The target was the CdiI immunity protein domain-containing protein from Actinomycetes.

Target sequence: MSYDISLWMKVDTGGPEPVEIELADIGNYTSNVGRMWVDALGHRLADLKDRTARDCIDALTRAVAAMESDPAKYEAMNPPNGWGDYDGALNYLRRLRDACLAHPNATVHISH

Starting minibinder sequence: QTARENIEKFIRIVGSLIKIIKAPAKDKEEKAAKIETHIEGITALIREIIKAFKRENGLPSDDDQ

This is the structural model for those sequences.
């Protein structure tokens, strides 16, 4: 099982449906590291689904800082099957944070 | 997203933007916000078109991650 995250915007052009544009593709990463994210965020990463990117920046910034400050703690959470690790989990949050900083008005789309 | 799909989206947004600019505004703040959203969308589509062109021609891209 894995996360797929992307940032999107909608432009209302007066038609029956808005034009939808993908602004950033964070991509796929394994859910096996989800325990690390829950610990760093205080909630599931999936709970950011459908939020405005601006509203995610503080939580993501604090979570990234938490993971950076204690590598040994999060490395101890590495999945035993080797699918995912601390470095990948941290990088995924960094990319999401950076994308939210770049596109504060976007909507965060999450599939997991 | 194919280049054709991005170009079609671009054309739709530009057409809508032209109509918005030409129409009289009852709420100037709302009109300004619509213009900003349209410009943001156009900018994003241009970046995607350029990125697709570079990929198809083996050129480096600033977003190679």
């Amino acid at each position: 099982m894995s996360y797929d995250i992307s940032l999107w915007m909608k432009v209302d052009t007066g038609g029956p449906e808005p034009v939808e544009i993908e602004l950033a593709d964070i991509g796929n990463y394994t859910s096996n590291v989800g325990r690390m994210w829950v610990d760093a965020l205080g909630h599931r990463l999936a709970d950011l689904k459908d939020r405005t990117a601006r509203d995610c920046i503080d939580a993501l910034t604090r979570a990234v800082a938490a993971m950076e400050s204690d590598p040994a703690k999060y490395e101890a959470m590495n999945p035993p099957n080797g699918w995912g690790d601390y470095d990948g989990a941290l990088n995924y949050l960094r990319r999401l944070r950076d994308a939210c900083l770049a596109h504060p008005n976007a909507t965060v789309h999450i599939s997991h | 997203q194919t280049a054709r799909e991005n170009i079609e989206k671009f054309i739709r947004i530009v057409g809508s933007l032209i109509k918005i600019i030409k129409a009289p505004a009852k709420d100037k703040e709302e009109k300004a916000a619509k213009i900003e959203t349209h410009i943001e969308g156009i900018t994003a589509l241009i970046r995607e078109i350029i990125k697709a062109f570079k990929r198809e021609n083996g050129l480096p891209s600033d977003d190679d991650q």

All structures and binding effects described here were inferred by computation, and none was observed experimentally.

The first mutant was Q1M/R12K/L45F. In the starting binder, Q1 grazed target W8, R12 in helix 1 lay against target V19, and L45 in helix 2 rested on target I21. With these edits on the binder, predicted binding fell far below that of the start. No reliable bound arrangement emerged. A rigid phenyl ring may have fitted poorly against target I21, but its effect could not be separated from those of the other edits.

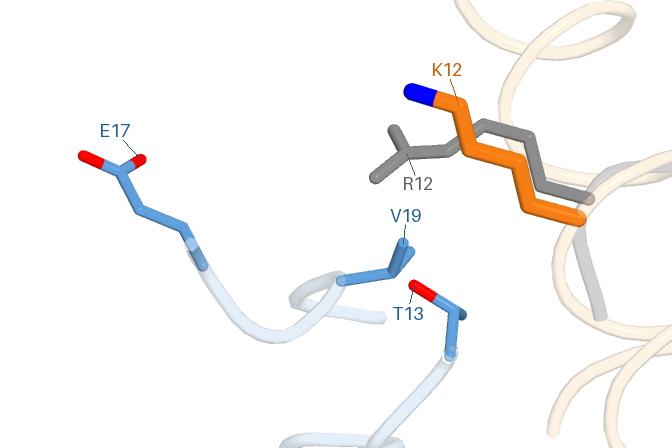
Binder edit R12K, with the old side chain in gray, the new one in orange, and target T13, E17 and V19 in blue. These views use one predicted model apiece and draw its polar contacts as dashes; some don't hold up in repeat predictions, and the text doesn't count them.

I13V/E48R changed binder I13, which touched target V11 and V19 from helix 1, and E48, which had no stable partner from helix 2. Modelled against the target, this mutant showed a gain in affinity and became the best design so far. V13 kept both valine contacts and R48 brushed target E22, while binder T37 eased off target V11. Replacing a negative charge with a positive one near E22 may have helped, as may the smaller side chain at 13, but neither edit was tested alone.

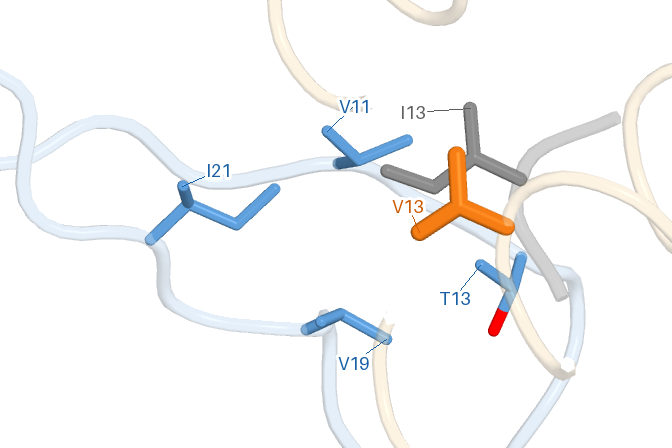
Binder edit I13V with target V11, T13, V19 and I21.

K9R/S16F/L45M was made on this new background. Binder K9, in helix 1, had lain along target V19 and hydrogen-bonded to the backbone of target E20, while binder S16 and L45 met target T13 and I21, respectively. Predicted affinity after the edits stood far below that of the best design so far. R9 and M45 preserved the old contacts, and F16 spread over target D12, T13 and G14. Binder H38 gained a hydrogen bond to the target D12 backbone, but binder R12 left target V19. These contacts did not readily explain so large a loss.

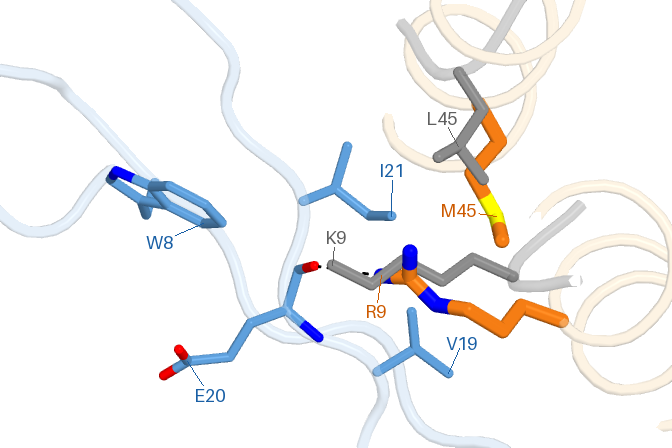
Binder edits K9R and L45M with target W8, V19, E20 and I21.

K9I/H38Y replaced the lysine that reached target V19 and E20, together with the helix 2 histidine that sat against target V11. With this pair on the binder, computed binding dropped steeply, and the complex could not be modelled with confidence. Isoleucine has no side-chain donor for the backbone of target E20, which was one plausible cause. Crowding of target V11 by the larger tyrosine was another.

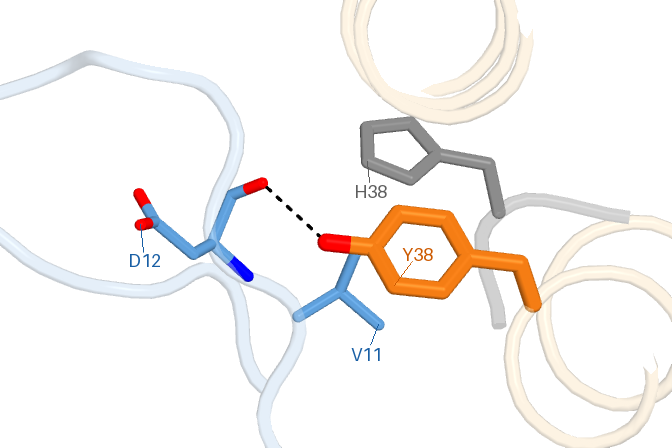
Binder edit H38Y with target V11 and D12.

Q1R/S16E altered the binder's N-terminal Q1, which now had no persistent contact, and S16, which touched loop residue T13 of the target. Evaluated against the target, the mutant gave a predicted loss in affinity. Yet R1 settled on target W8, E16 stayed on T13, and binder R12 and H38 gained hydrogen bonds to target T13 and the D12 backbone, respectively. A glutamate close to the acidic target D12 might have outweighed these additions, although the contacts themselves showed no defect.

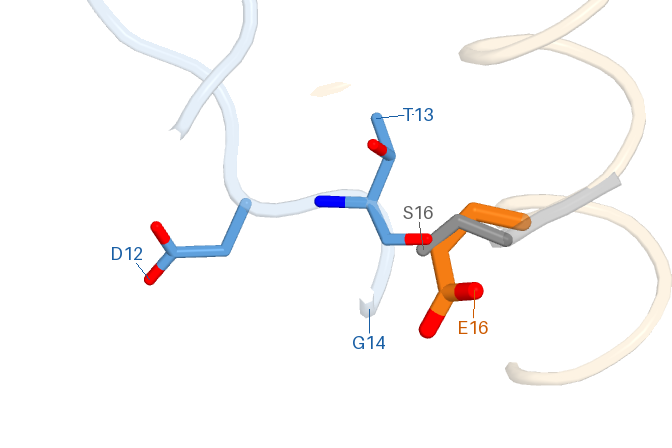
Binder edit S16E with target D12, T13 and G14.

G41W changed a helix 2 glycine that made only glancing contact with target M9, V11 and I21. Affinity after this edit was predicted to lie far below that of the best design so far. W41 pressed on all of those residues, and new contacts joined binder R12, A44 and K51 to target E17, L23 and D25, respectively. However, binder V13 lost target V11 and V19, and binder H38 lost V11. The indole probably acted as a wedge, displacing its neighbors from the target's hydrophobic strands.

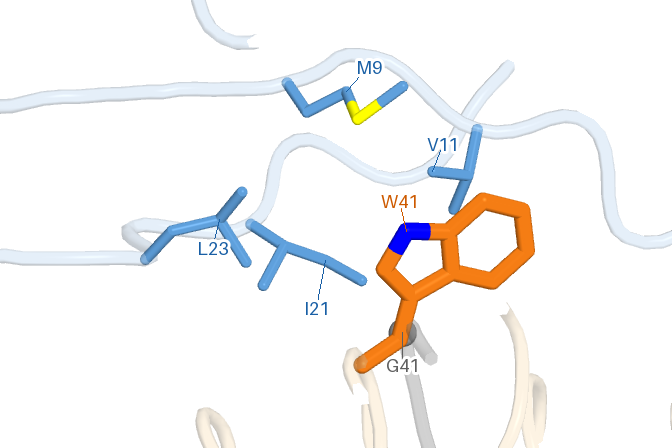
Binder edit G41W with target M9, V11, I21 and L23.

In K9L/A44E, the edits fell on binder K9, the partner of target V19 and E20, and on A44 in helix 2, which skimmed target I21, E22 and L23. With them in place, predicted binding was sharply down, and no dependable pose was found. Leucine could not supply the lysine's hydrogen bond, and glutamate would have brought a charge near both nonpolar side chains and the acidic target E22. Either could have been responsible.

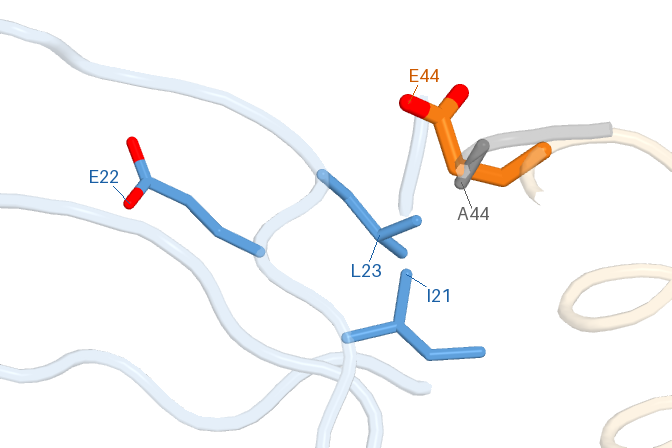
Binder edit A44E with target I21, E22 and L23.

G41F placed a phenyl ring at the binder glycine lying just off target M9, V11 and I21. Modelled against the target, this mutant showed a large loss in affinity. F41 contacted target M9, V11, V19, E20 and I21, and binder R48 reached I21, but binder V13 parted from V11. As with tryptophan, extensive contact did not mean a better fit, which suggested that the absence of a side chain let helix 2 sit close to the strands.

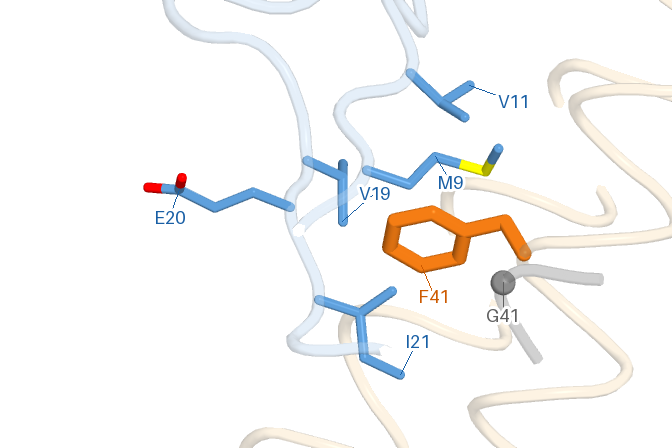
Binder edit G41F with target M9, V11, V19, E20 and I21.

R12V shortened the helix 1 residue that leaned on target V19 and removed its charge. Computed affinity afterward stood about level with that of the best design so far, and the edit was not carried forward. V12 touched target T13 instead, and binder V13 lost its contact with target V11. The arginine's charge therefore appeared dispensable.

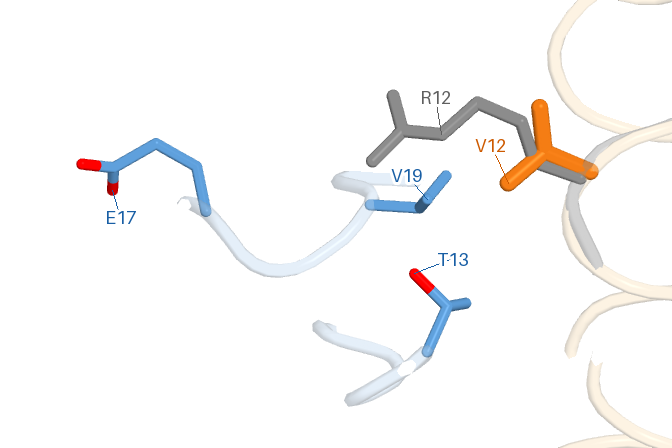
Binder edit R12V with target T13, E17 and V19.

V13A/E40G trimmed binder V13, which bridged target V11 and V19, and removed the side chain of E40, which lay on target M9 from helix 2. With these edits on the binder, predicted binding fell heavily, and its placement became uncertain. Both edits took carbon atoms away from a hydrophobic surface, and the new glycine, next to G41, may also have loosened the helix.

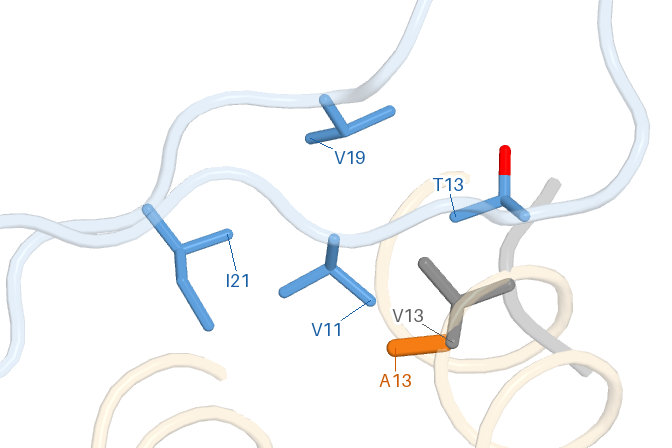
Binder edit V13A with target V11, T13, V19 and I21.

H38R/E40D/G41D altered a stretch of helix 2 in which H38 met target V11, E40 met target M9, and G41 grazed target M9, V11 and I21. Assessed against the target, the mutant had a large predicted loss in affinity and yielded no trustworthy complex. Burying an aspartate among nonpolar residues would be costly, so G41D was a likely contributor, though it was not isolated.

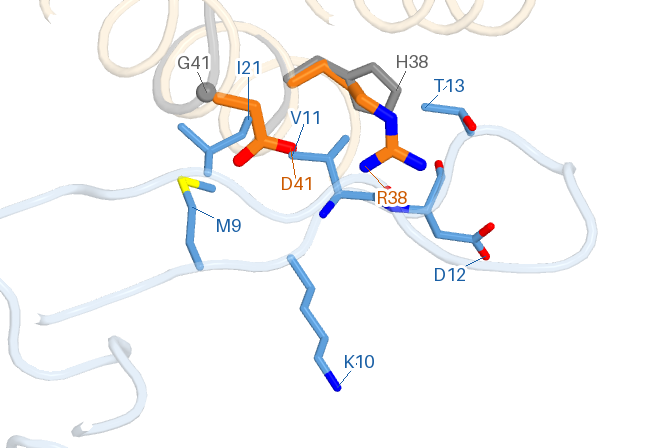
Binder edits G41D and H38R, with the mutant laid onto the earlier design's pose beside target M9, K10, V11, D12, T13 and I21.

E40I exchanged the binder glutamate resting on target M9 for a branched hydrocarbon. Predicted affinity after the edit stood above that of the best design so far, and E40I was carried forward with I13V/E48R. I40 kept the contact with target M9, although binder V13 no longer lay against target V11. Isoleucine probably matched the nonpolar methionine better, covering it without the cost of stripping water from a carboxylate.

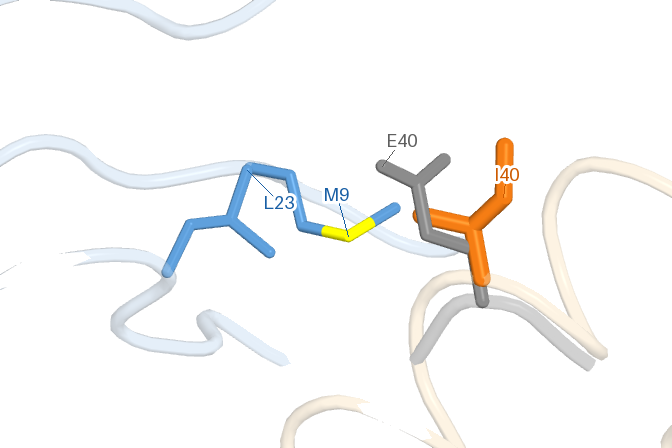
Binder edit E40I with target M9 and L23.

R12F put an aromatic ring in place of the helix 1 arginine that touched target V19. With this edit on the binder, computed binding went down. F12 retained V19 and also reached target T13, so no missing contact accounted for the result. Since valine had been tolerated here, the ring's bulk or rigidity seemed a likelier cause than the loss of charge.

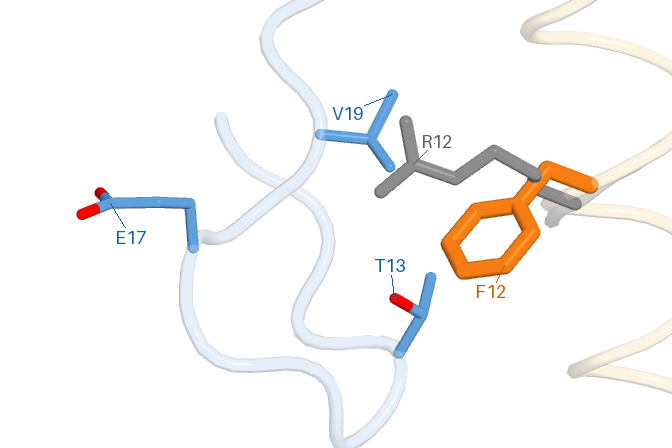
Binder edit R12F with target T13, E17 and V19.

K9R/A44P/D64E involved binder K9, which engaged target V19 and E20, A44, which lightly touched target I21, E22 and L23, and D64, in the C-terminal tail with no stable partner. Modelled against the target, the mutant showed a large drop in affinity. R9 stayed on V19 but lacked the bond to E20, P44 met I21 and L23, and E64 remained free. Binder R12 gained a bond to the target E17 backbone and binder V13 regained target V11, while binder Q1 left target W8. Proline may have distorted helix 2, and the missing bond at position 9 may have added to the cost.

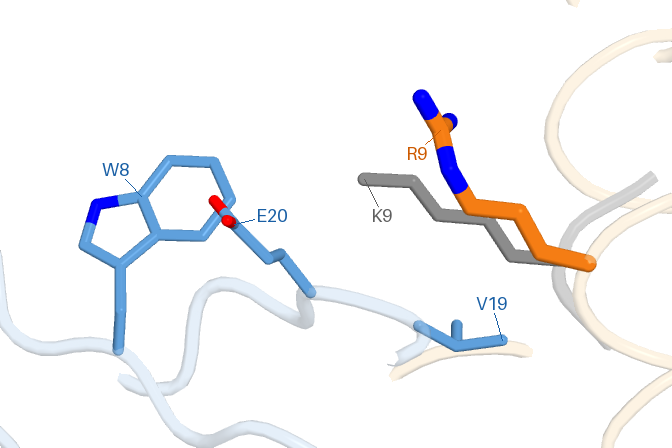
Binder edit K9R with target W8, V19 and E20.

V13S introduced a small polar side chain where the binder valine rested on target V19. Expected affinity after this edit stood far below that of the best design so far, and no convincing pose remained. As a lone substitution, it implied that position 13 needed nonpolar bulk. That reading agreed with the contacts made by isoleucine and valine and with the result for the alanine-containing mutant.

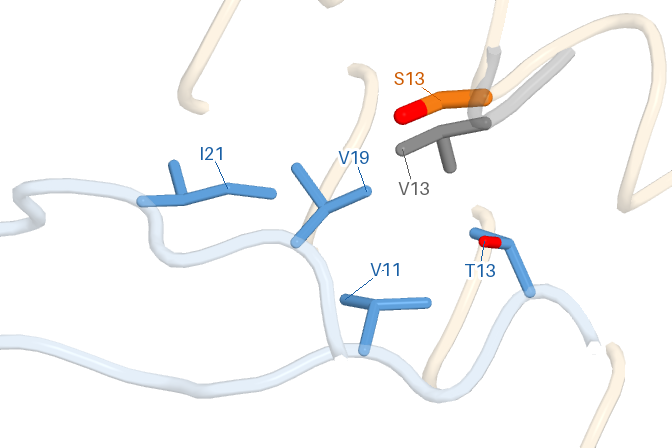
Binder edit V13S, with the mutant superposed on the earlier design's pose beside target V11, T13, V19 and I21.

T37W/G41L/D63W changed binder T37, which skimmed target M9, K10 and V11, G41, which skimmed target M9, V11 and I21, and the tail residue D63, which had no lasting contact. With these edits on the binder, predicted binding was greatly reduced, and the chains could not be placed together reliably. Leucine at 41 may have obstructed close approach, as the aromatic rings seemed to, and tryptophan one turn away could have worsened the crowding.

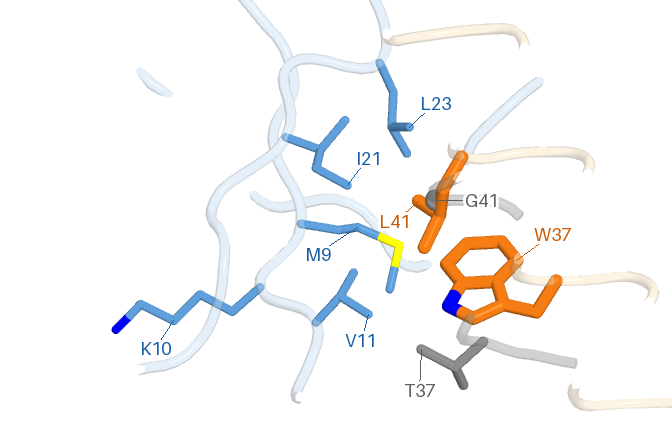
Binder edits G41L and T37W with target M9, K10, V11, I21 and L23.

Q1V replaced the binder's first residue, which lay against target W8 in the best design so far. Evaluated against the target, the mutant showed essentially no change in predicted affinity and was not kept. V1 made no persistent contact, suggesting that the interaction between this terminus and target W8 contributed little.

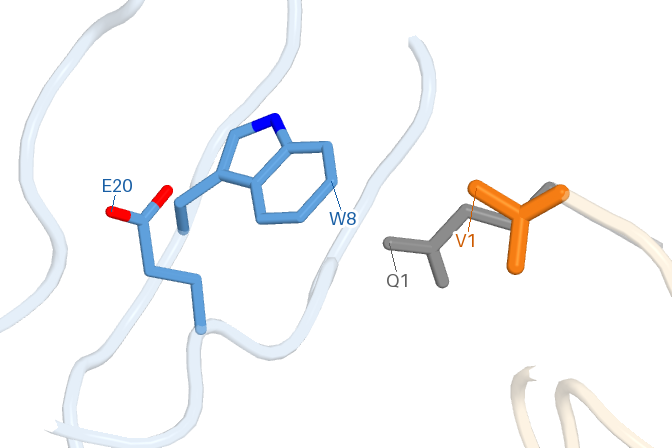
Binder edit Q1V with target W8 and E20.

G41I/D64P combined an edit at the binder glycine facing target M9, V11 and I21 with one at an unengaged tail position. Computed affinity afterward stood far below that of the best design so far. I41 contacted target M9, K10, V11 and I21, whereas P64 found no partner. Binder R12, V13 and T37 gained contacts with target E17, V11 and M9, respectively, and binder Q1 lost target W8. The contacts alone did not explain the decline, but it matched every other replacement of G41 and again suggested a lack of room.

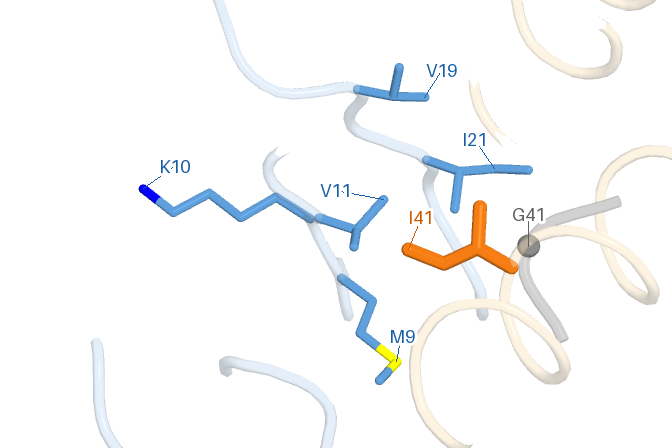
Binder edit G41I with target M9, K10, V11, V19 and I21.

R12L/R48N/F53Y changed binder R12, which lay on target V19, R48, which by now formed a salt bridge with target E22, and F53, a helix 2 residue without a stable target contact. With these edits on the binder, predicted binding went up, and the mutant became the best design so far. L12 kept V19, N48 hydrogen-bonded to the backbone of E22, and Y53 stayed off the interface. Leucine may have suited the nonpolar valine, and the short amide may have suited the strand backbone, but no single edit could be credited.

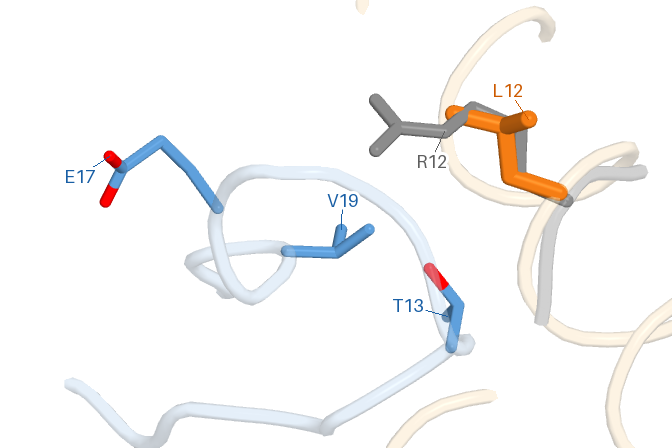
Binder edit R12L with target T13, E17 and V19.

That mutant was the best design overall. It differed from the start by R12L/I13V/E40I/E48N/F53Y and was predicted to bind far better.

Final sequence: QTARENIEKFILVVGSLIKIIKAPAKDKEEKAAKIETHIIGITALIRNIIKAYKRENGLPSDDDQ

Its interface was modelled with confidence. From helix 1, K9, L12 and V13 gathered around target V19, K9 bonded to the target E20 backbone, and S16 touched target T13. From helix 2, H38, I40 and L45 covered target V11, M9 and I21, respectively. Binder R47 and N48 hydrogen-bonded to the backbones of target L23 and E22, and binder K51 formed a salt bridge with target D25.

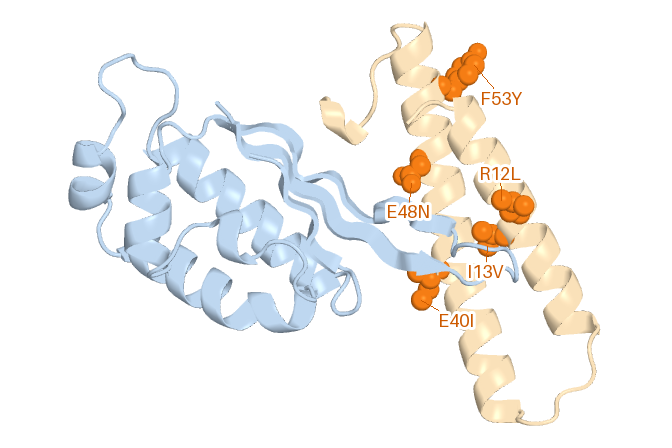
The whole final complex, with the target in pale blue, the binder in pale orange, and side chains that differ from the start as orange spheres.

For this target, the predictions favored a binder that covered the strand residues M9, V11, V19 and I21 with medium-sized aliphatic side chains and offered polar partners to the nearby backbone and to D25. The clearest evidence, from lone edits on the binder, supported glycine at 41, isoleucine over glutamate at 40, and a nonpolar residue such as valine at 13. Position 12 accepted arginine, valine or leucine but fared worse with phenylalanine. Combined edits gave weaker support for keeping binder K9, S16, H38, A44 and L45, and for a hydrogen-bond donor such as asparagine at 48, while position 1 seemed to matter little. The predictions disfavored every side chain tried at 41, a small polar residue at 13 and, less certainly, proline or glutamate at 44. Added bulk often made new contacts yet lowered predicted affinity, so a close fit of both helices appeared to count for more than extra contact.